Student: A tyrosine sits midway along a strand at the binding site of Corynebacterium ferrous iron transport protein A, our target. The binder is a 68-residue minibinder.

The target sequence is: MVEQSGSGDVGHPDPVPLYSLKAGSGGVMVRAGSEPRLRRRLAELGFRNGSRIEVVQTCSGGARIVRIGQSRYALDKRTATDIYVG

The starting binder is: MKKPRPVAIYDEDDKLLAEVEMEIEKGDKIKIVLSNGKKLYNIYNIKSIEEKEDEKGIYYRVTVELEE

The predicted pose of the binder on its target:
């Protein structure tokens, strides 16, 4: 399937959960959860709107190893599903 | 390139928090983020990583501490 370019004629693609990305792929974070306190705590780790998140590994059981800058994080399935990238 | 291994993650009270299969090595600074079912996230830092072997092969026992 051929995607349009990132600056194509269609508006932004709908955000997808980080969980759905394959290892080696990534995206720019556009939102996380609905709870403001949780968003702030994640932002302190580097999970902020605009952060570039790369999936390093998809683990059995649903966990994801991700990278932001020089930092790596192991996220459980629920957390990886609650973070959206575009 | 390392092979993913079974990893058993324990808190400081030796309570099992999670079991995952992941690439890990001694000295890794990976932060571990686990949901607690109430839409809250507990963030853990790795305190120690111990390589273990049982009848099924090599696994890692990882002890973590809760980040405040």
């Amino acid at each position: 399937m051929v995607e349009q370019s990132g600056s194509g004629d269609v508006g932004h693609p709908d955000p997808v959960p980080l969980y759905s990305l394959k290892a080696g792929s990534g995206g720019v974070m556009v939102r996380a959860g609905s709870e403001p306190r949780l968003r702030r705590r994640l932002a302190e780790l580097g999970f902020r709107n605009g952060s570039r998140i790369e999936v390093v590994q998809t683990c059995s059981g649903g966990a994801r190893i991700v990278r932001i800058g020089q930092s790596r994080y192991a996220l459980d399935k629920r957390t990886a599903t609650d973070i959206y990238v575009g | 390139m390392k092979k993913p291994r079974p990893v058993a993650i324990y808190d400081e009270d030796d309570k099992l928090l999670a079991e995952v299969e992941m690439e890990i090595e001694k000295g890794d600074k990976i932060k571990i983020v686990l949901s607690n079912g109430k839409k809250l996230y507990n963030i853990y830092n790795i305190k120690s990583i111990e390589e273990k072997e049982d009848e099924k092969g090599i696994y890692y026992r990882v002890t973590v501490e809760l980040e405040e």

How do they meet?

Tutor: That tyrosine is target Y73, and the binder's third strand pairs alongside it through backbone hydrogen bonds to target R72, A74 and D76. The binder's second strand reaches target S60 and I65, while its fourth lies against the target helix carrying L38, R41, L42 and L45. All structures and outcomes here are computational predictions, and none has been measured.

Student: The first candidate changes the binder's E to L at position 21 and I to W at position 32. E21 hydrogen-bonds to target S60, and I32 grazes target A74. Does this help or harm?

Tutor: Neither, really, by prediction. L21 pairs its backbone with target S60 and W32 rests on target A74, without evident benefit. The starting binder remains the working design.

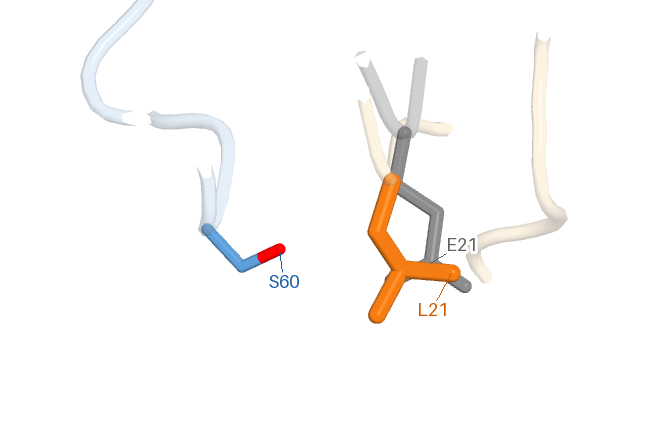
E to L at position 21, with the old side chain gray, the new one orange and target S60 blue. Throughout, dashed lines are the polar contacts of just the one model drawn; the text follows the consensus of the predictions, so the two can differ.

Student: Binder Y41, on the fourth strand, lies against target L38 and L42. Does Y to L at position 41 compromise binding?

Tutor: It doesn't; it strengthens predicted binding. Leucine keeps both contacts and adds target R41, so a smaller aliphatic side chain probably fits this helix better. L41 joins the working design.

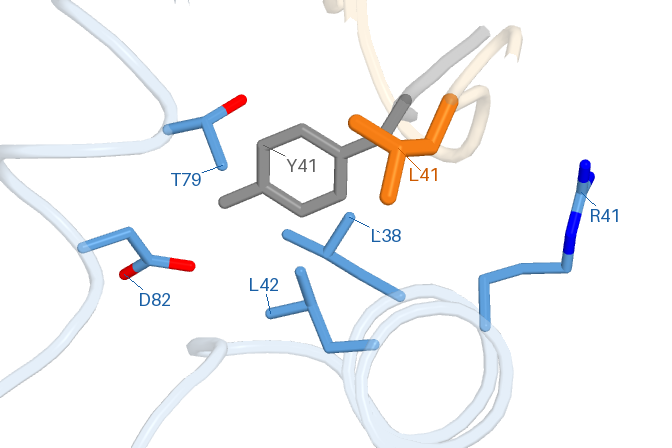
Y to L at position 41, with target L38, R41 and L42.

Student: Take K to L at position 31 and E to K at position 68. K31 leans on target Y73, and E68 brushes target R41. Does this retain, exceed or fall short of the working design's binding?

Tutor: It falls far short in the prediction. The contacts are unchanged and don't explain it. K68 might repel target R41, but neither mutation is isolated.

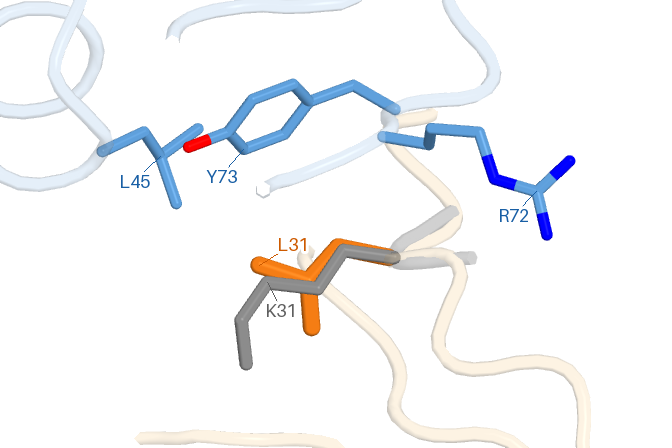
K to L at position 31, with target L45, R72 and Y73.

Student: Do L to Y at position 34 and L to R at position 41 affect binding? L34 grazes target D76, while L41 sits against the target helix.

Tutor: They seem to: predicted binding weakens greatly. Y34 adds no contact. The new arginine forms a salt bridge with target D82, but leaves target L42 and approaches target R78. Lost hydrophobic packing and charge repulsion may contribute.

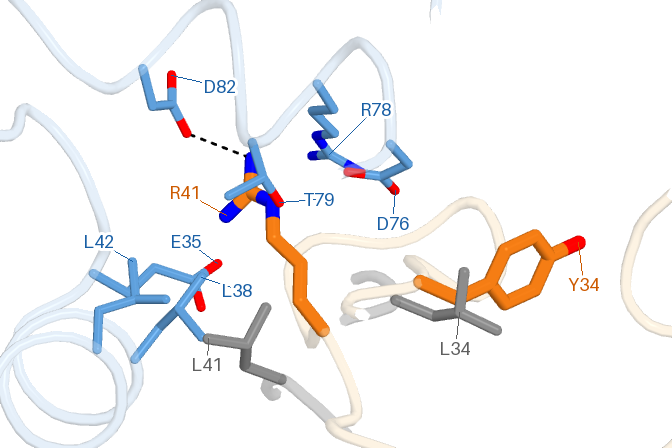
L to R at position 41 and L to Y at position 34, with target L38, D76, R78 and D82.

Student: Binder M22, on the second strand, touches target C59 and I65; binder I43 touches target R41 and L45. Do M to D at position 22 and I to W at position 43 help or harm?

Tutor: They harm predicted binding severely. No reliable bound arrangement emerges, so there are no contacts to interpret. A charge against hydrophobic surface, an oversized ring, or both could be responsible.

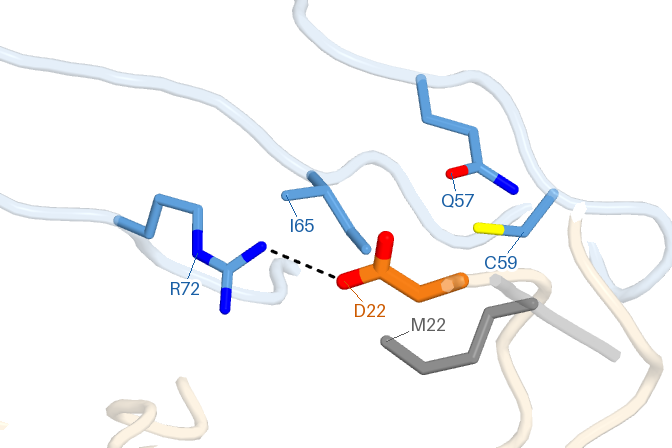
M to D at position 22, with target Q57, C59 and I65.

Student: Do S to T at position 35 and K to Q at position 38 compromise binding? S35 hydrogen-bonds to target D76 and touches target R78; K38, in a loop, has no lasting partner.

Tutor: No, modelled binding is intact. Threonine keeps the hydroxyl and the hydrogen bonds, and Q38 stays free, which likely explains the similar result.

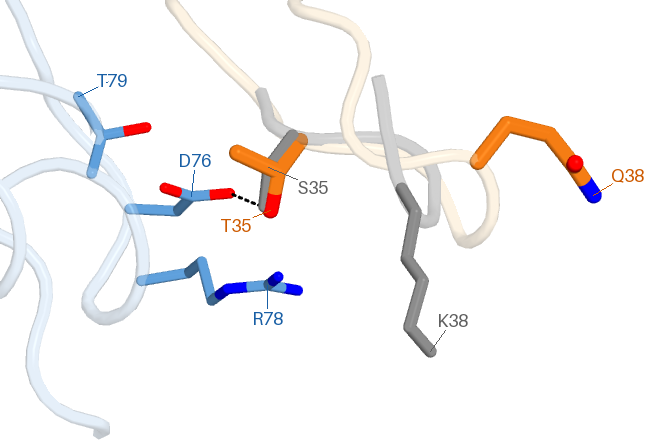
S to T at position 35 and K to Q at position 38, with target D76, R78 and T79.

Student: With M to T at position 22 and E to Y at position 68, is the working design's binding retained? M22 covers target C59 and I65, and E68 skims target R41.

Tutor: The candidate is predicted to fall far short. T22 hydrogen-bonds to target Q57 but gives up both hydrophobic partners, while Y68 stays peripheral. The lost packing is the likelier cause.

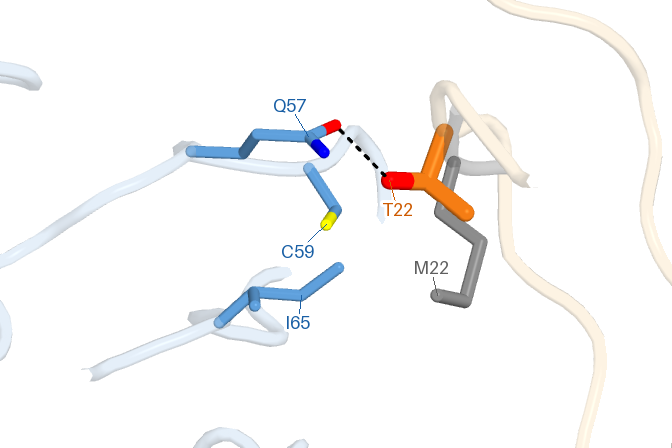
M to T at position 22, with target Q57, C59 and I65.

Student: Binder I30, on the third strand, rests on target R72, Y73 and A74. Does I to E at position 30 affect binding?

Tutor: It seems to: computed binding weakens drastically. No dependable complex is predicted. Despite the nearby arginine, this spot apparently needs a nonpolar side chain, perhaps because burying a carboxylate strips away its water.

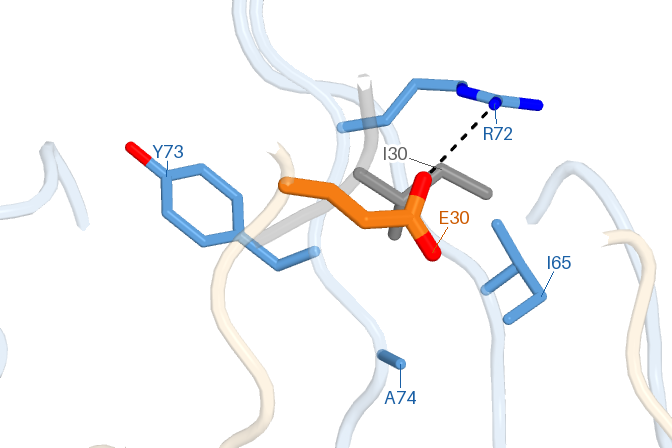
I to E at position 30, with target I65, R72, Y73 and A74.

Student: Do E to I at position 21 and V to F at position 33 help or harm? E21 grazes target C59 and S60; V33's side chain meets target L45 and L75.

Tutor: They harm predicted binding. I21 contacts target S60, and F33 keeps the strand pairing while also reaching target L42, F47 and Y73. The ring may crowd the site, though the contacts alone don't explain the loss.

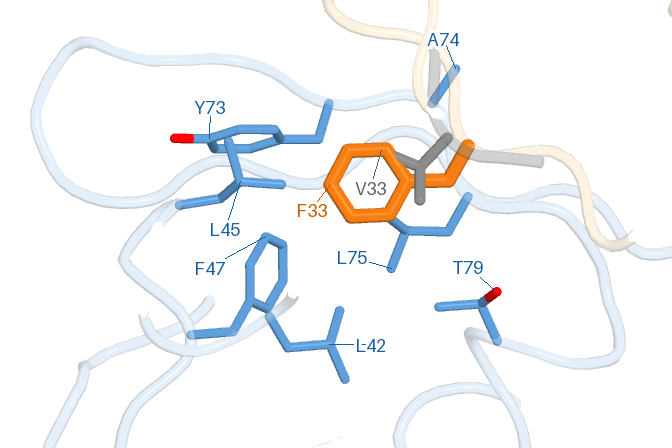
V to F at position 33, with target L42, L45, F47, Y73 and L75.

Student: Do M to N at position 22 and L to R at position 34 compromise binding? M22 lies on target C59 and I65, and L34 just reaches target D76.

Tutor: Yes, modelled binding is badly compromised. N22 loses target I65; R34 settles against target D76, and binder S35 loses a hydrogen bond to that aspartate. Either disturbance could matter.

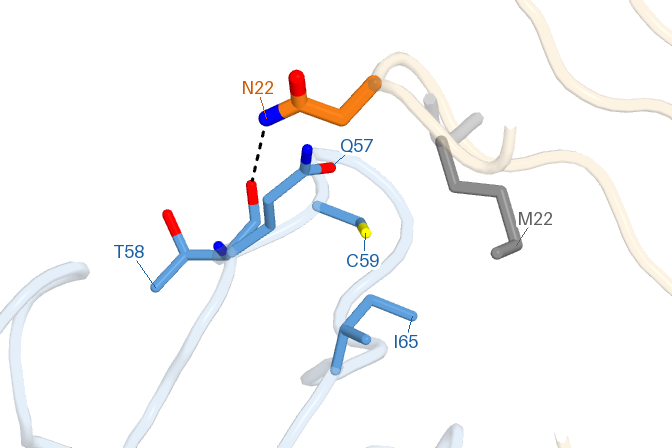
M to N at position 22, with target Q57, C59 and I65.

Student: How do K to D at position 15 and L to I at position 34 compare with the working design? K15 has no regular target contact, and L34 brushes target D76.

Tutor: The candidate retains its predicted binding. D15 stays uninvolved and I34 remains marginal, as seems reasonable for a loop mutation off the interface and a conservative swap.

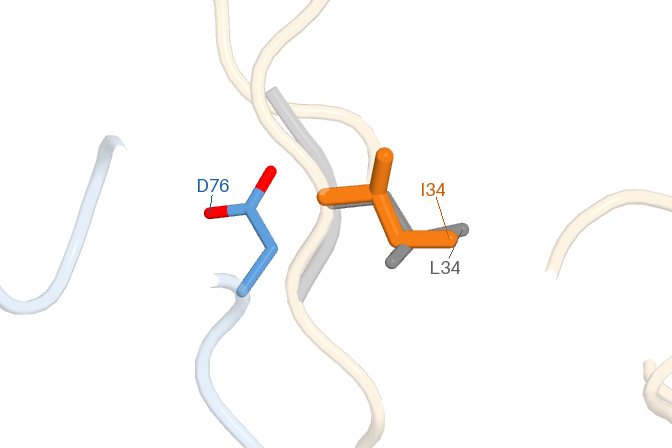
L to I at position 34, with target D76.

Student: Do M to A at position 22 and K to Y at position 31 affect binding? M22 meets target C59 and I65, and K31 meets target Y73.

Tutor: They don't appear to in the prediction. A22 keeps only target C59, while Y31 preserves the lysine's contacts. Position 22 may tolerate shrinking better than polarity, unless the tyrosine is compensating.

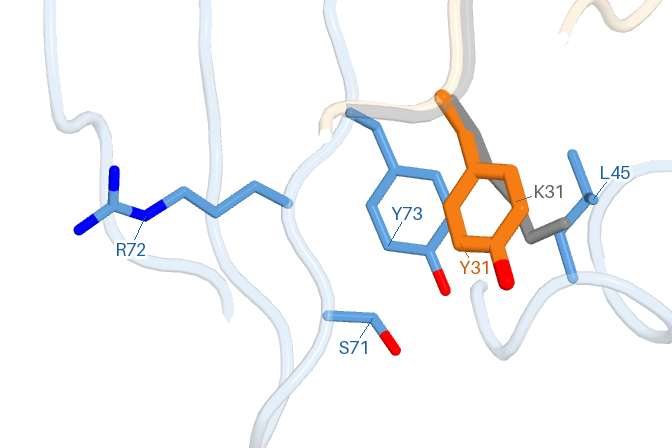
K to Y at position 31, with target L45, R72 and Y73.

Student: Binder E68, at the chain's end, hardly reaches target R41. Does E to W at position 68 help or harm?

Tutor: Neither, really, as computed. Tryptophan spreads over target R41, E44 and L45, but a terminal residue may be too mobile to profit.

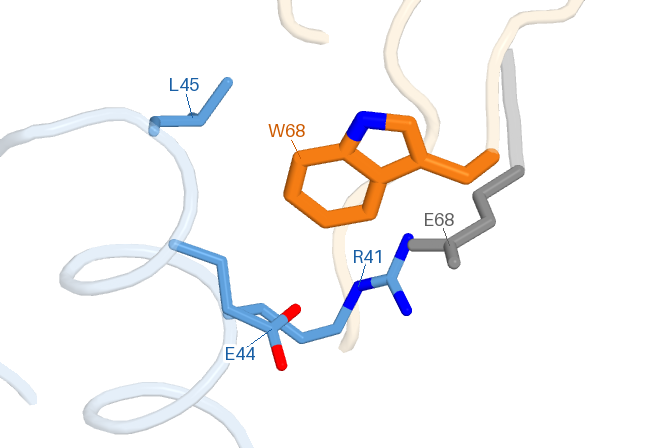
E to W at position 68, with target R41, E44 and L45.

Student: Does S to F at position 35 compromise binding? The serine's hydroxyl bonds to target D76.

Tutor: No, predicted binding is intact. That bond goes, but the backbone bond to target D76 and the contact with target R78 persist, suggesting the hydroxyl is dispensable.

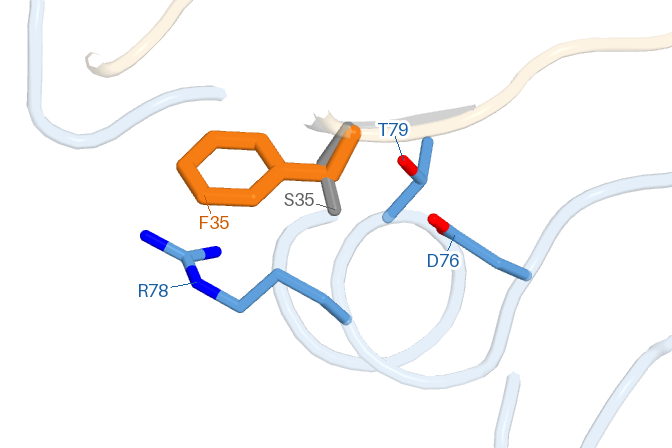
S to F at position 35, with target D76, R78 and T79.

Student: E to L at position 68 replaces the glutamate skimming target R41. Does it match, exceed or trail the working design?

Tutor: It roughly matches it in modelled binding. Leucine makes the same faint contact, so the negative charge seems unnecessary.

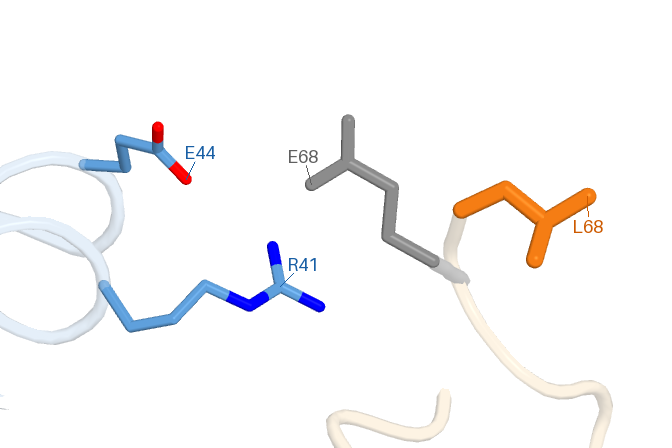
E to L at position 68, with target R41 and E44.

Student: Do I to M at position 30 and I to V at position 43 affect binding? I30 touches target R72, Y73 and A74; I43 touches target R41 and L45.

Tutor: They seem to: predicted binding improves. M30 now lies on target I65 and R72, V43 keeps both helix contacts, and binder E21 gains a backbone hydrogen bond to target S60. Methionine's flexible reach may help, though the credit can't be divided. Both mutations join L41 in the working design.

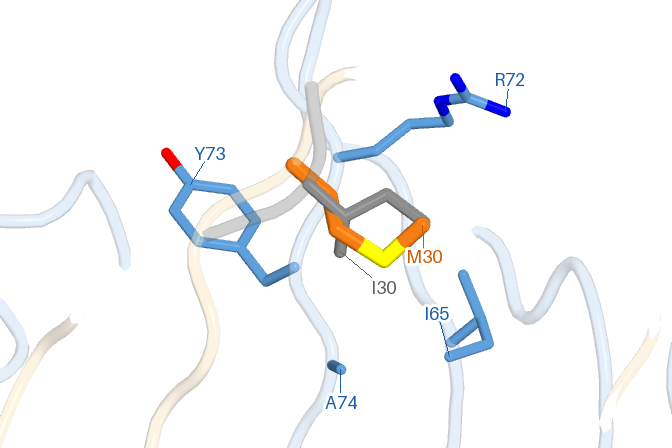
I to M at position 30, with target I65, R72, Y73 and A74.

Student: Do M to V at position 30 and L to N at position 34 compromise binding? M30 spans target I65 and R72, and L34 grazes target D76.

Tutor: Yes, severely, in the prediction. V30 touches target R72 and Y73 but misses I65, and N34 meets target D76. Binder M22 also loses target C59. Valine may be too short, although asparagine, a poor strand former, could share the blame.

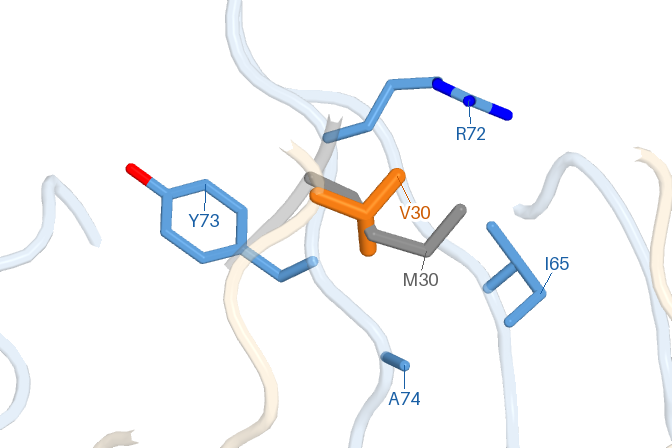
M to V at position 30, with target I65, R72 and Y73.

Student: Binder V20, on the second strand, lightly touches target C59, S60 and A63. Does V to M at position 20 retain, exceed or fall short of the working design's binding?

Tutor: It falls short, as modelled. M20 presses on target A63, and binder E21 trades a backbone hydrogen bond with target S60 for a side-chain one. The longer residue may nudge the strand out of place.

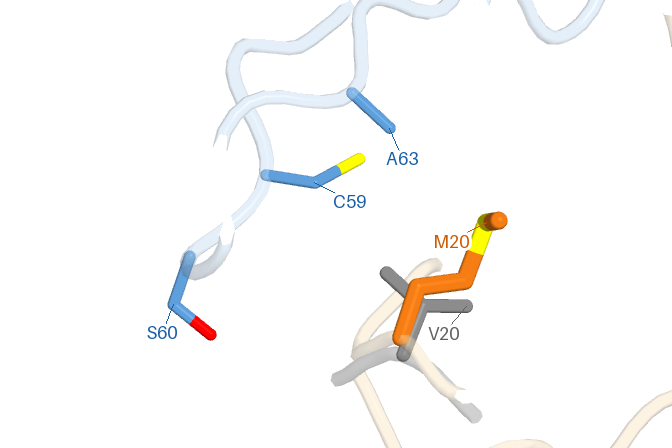
V to M at position 20, with target C59, S60 and A63.

Student: Do K to P at position 38 and E to Q at position 68 affect binding? K38 lacks a stable partner, while E68 now forms a salt bridge with target R41.

Tutor: They seem to: computed binding improves. P38 brushes target E35, L38 and R78, and binder K39 gains target E35. Q68 only grazes target R41, whose salt bridge passes to binder E67. Proline may steady the loop, but neither mutation is tested alone. Both are carried forward.

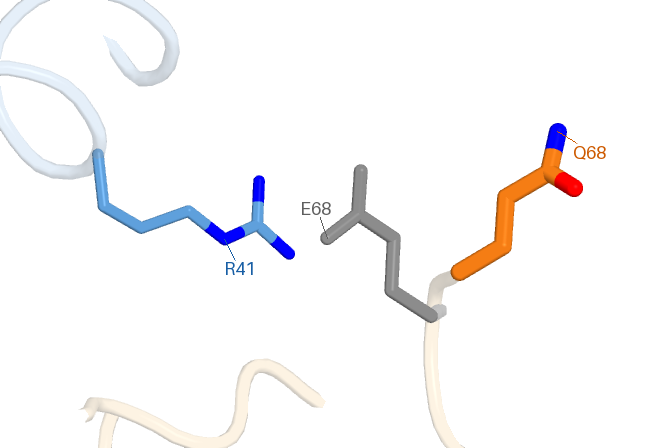
E to Q at position 68, with target R41.

Student: Which design is best overall?

Tutor: That candidate, which has a confidently modelled interface and is predicted to bind far better than the start. It carries I to M at position 30, K to P at position 38, Y to L at position 41, I to V at position 43 and E to Q at position 68.

Its sequence is: MKKPRPVAIYDEDDKLLAEVEMEIEKGDKMKIVLSNGPKLLNVYNIKSIEEKEDEKGIYYRVTVELEQ

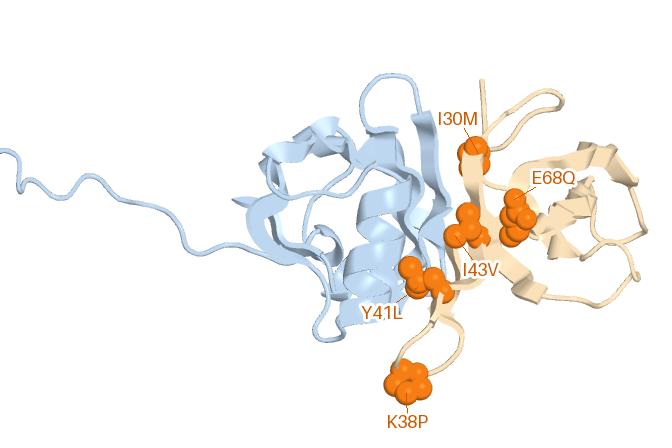
The whole final complex, with the target pale blue, the binder pale orange and side chains that differ from the start as orange spheres.

Student: What does this target want from a binder?

Tutor: The predictions favor backbone pairing from binder positions 31 and 33 to target R72, A74 and D76, flanked by moderately sized nonpolar side chains. On one side, that means methionines at 22 and 30 against target I65, with alanine tolerated at 22 alongside Y31. On the other, it means leucine at 41 and valine or isoleucine at 43 against the target helix. Valine suits 20 and 33, and proline at 38 is favored together with glutamine at 68. Binder D28 and E67 supply salt bridges to target R72 and R41, while position 35 accepts varied side chains.

The predictions disfavor glutamate at 30 and methionine at 20. Less certainly, since these come from paired mutations, they also argue against polar residues at 22, valine at 30, an aromatic ring at 33 and arginine at 41.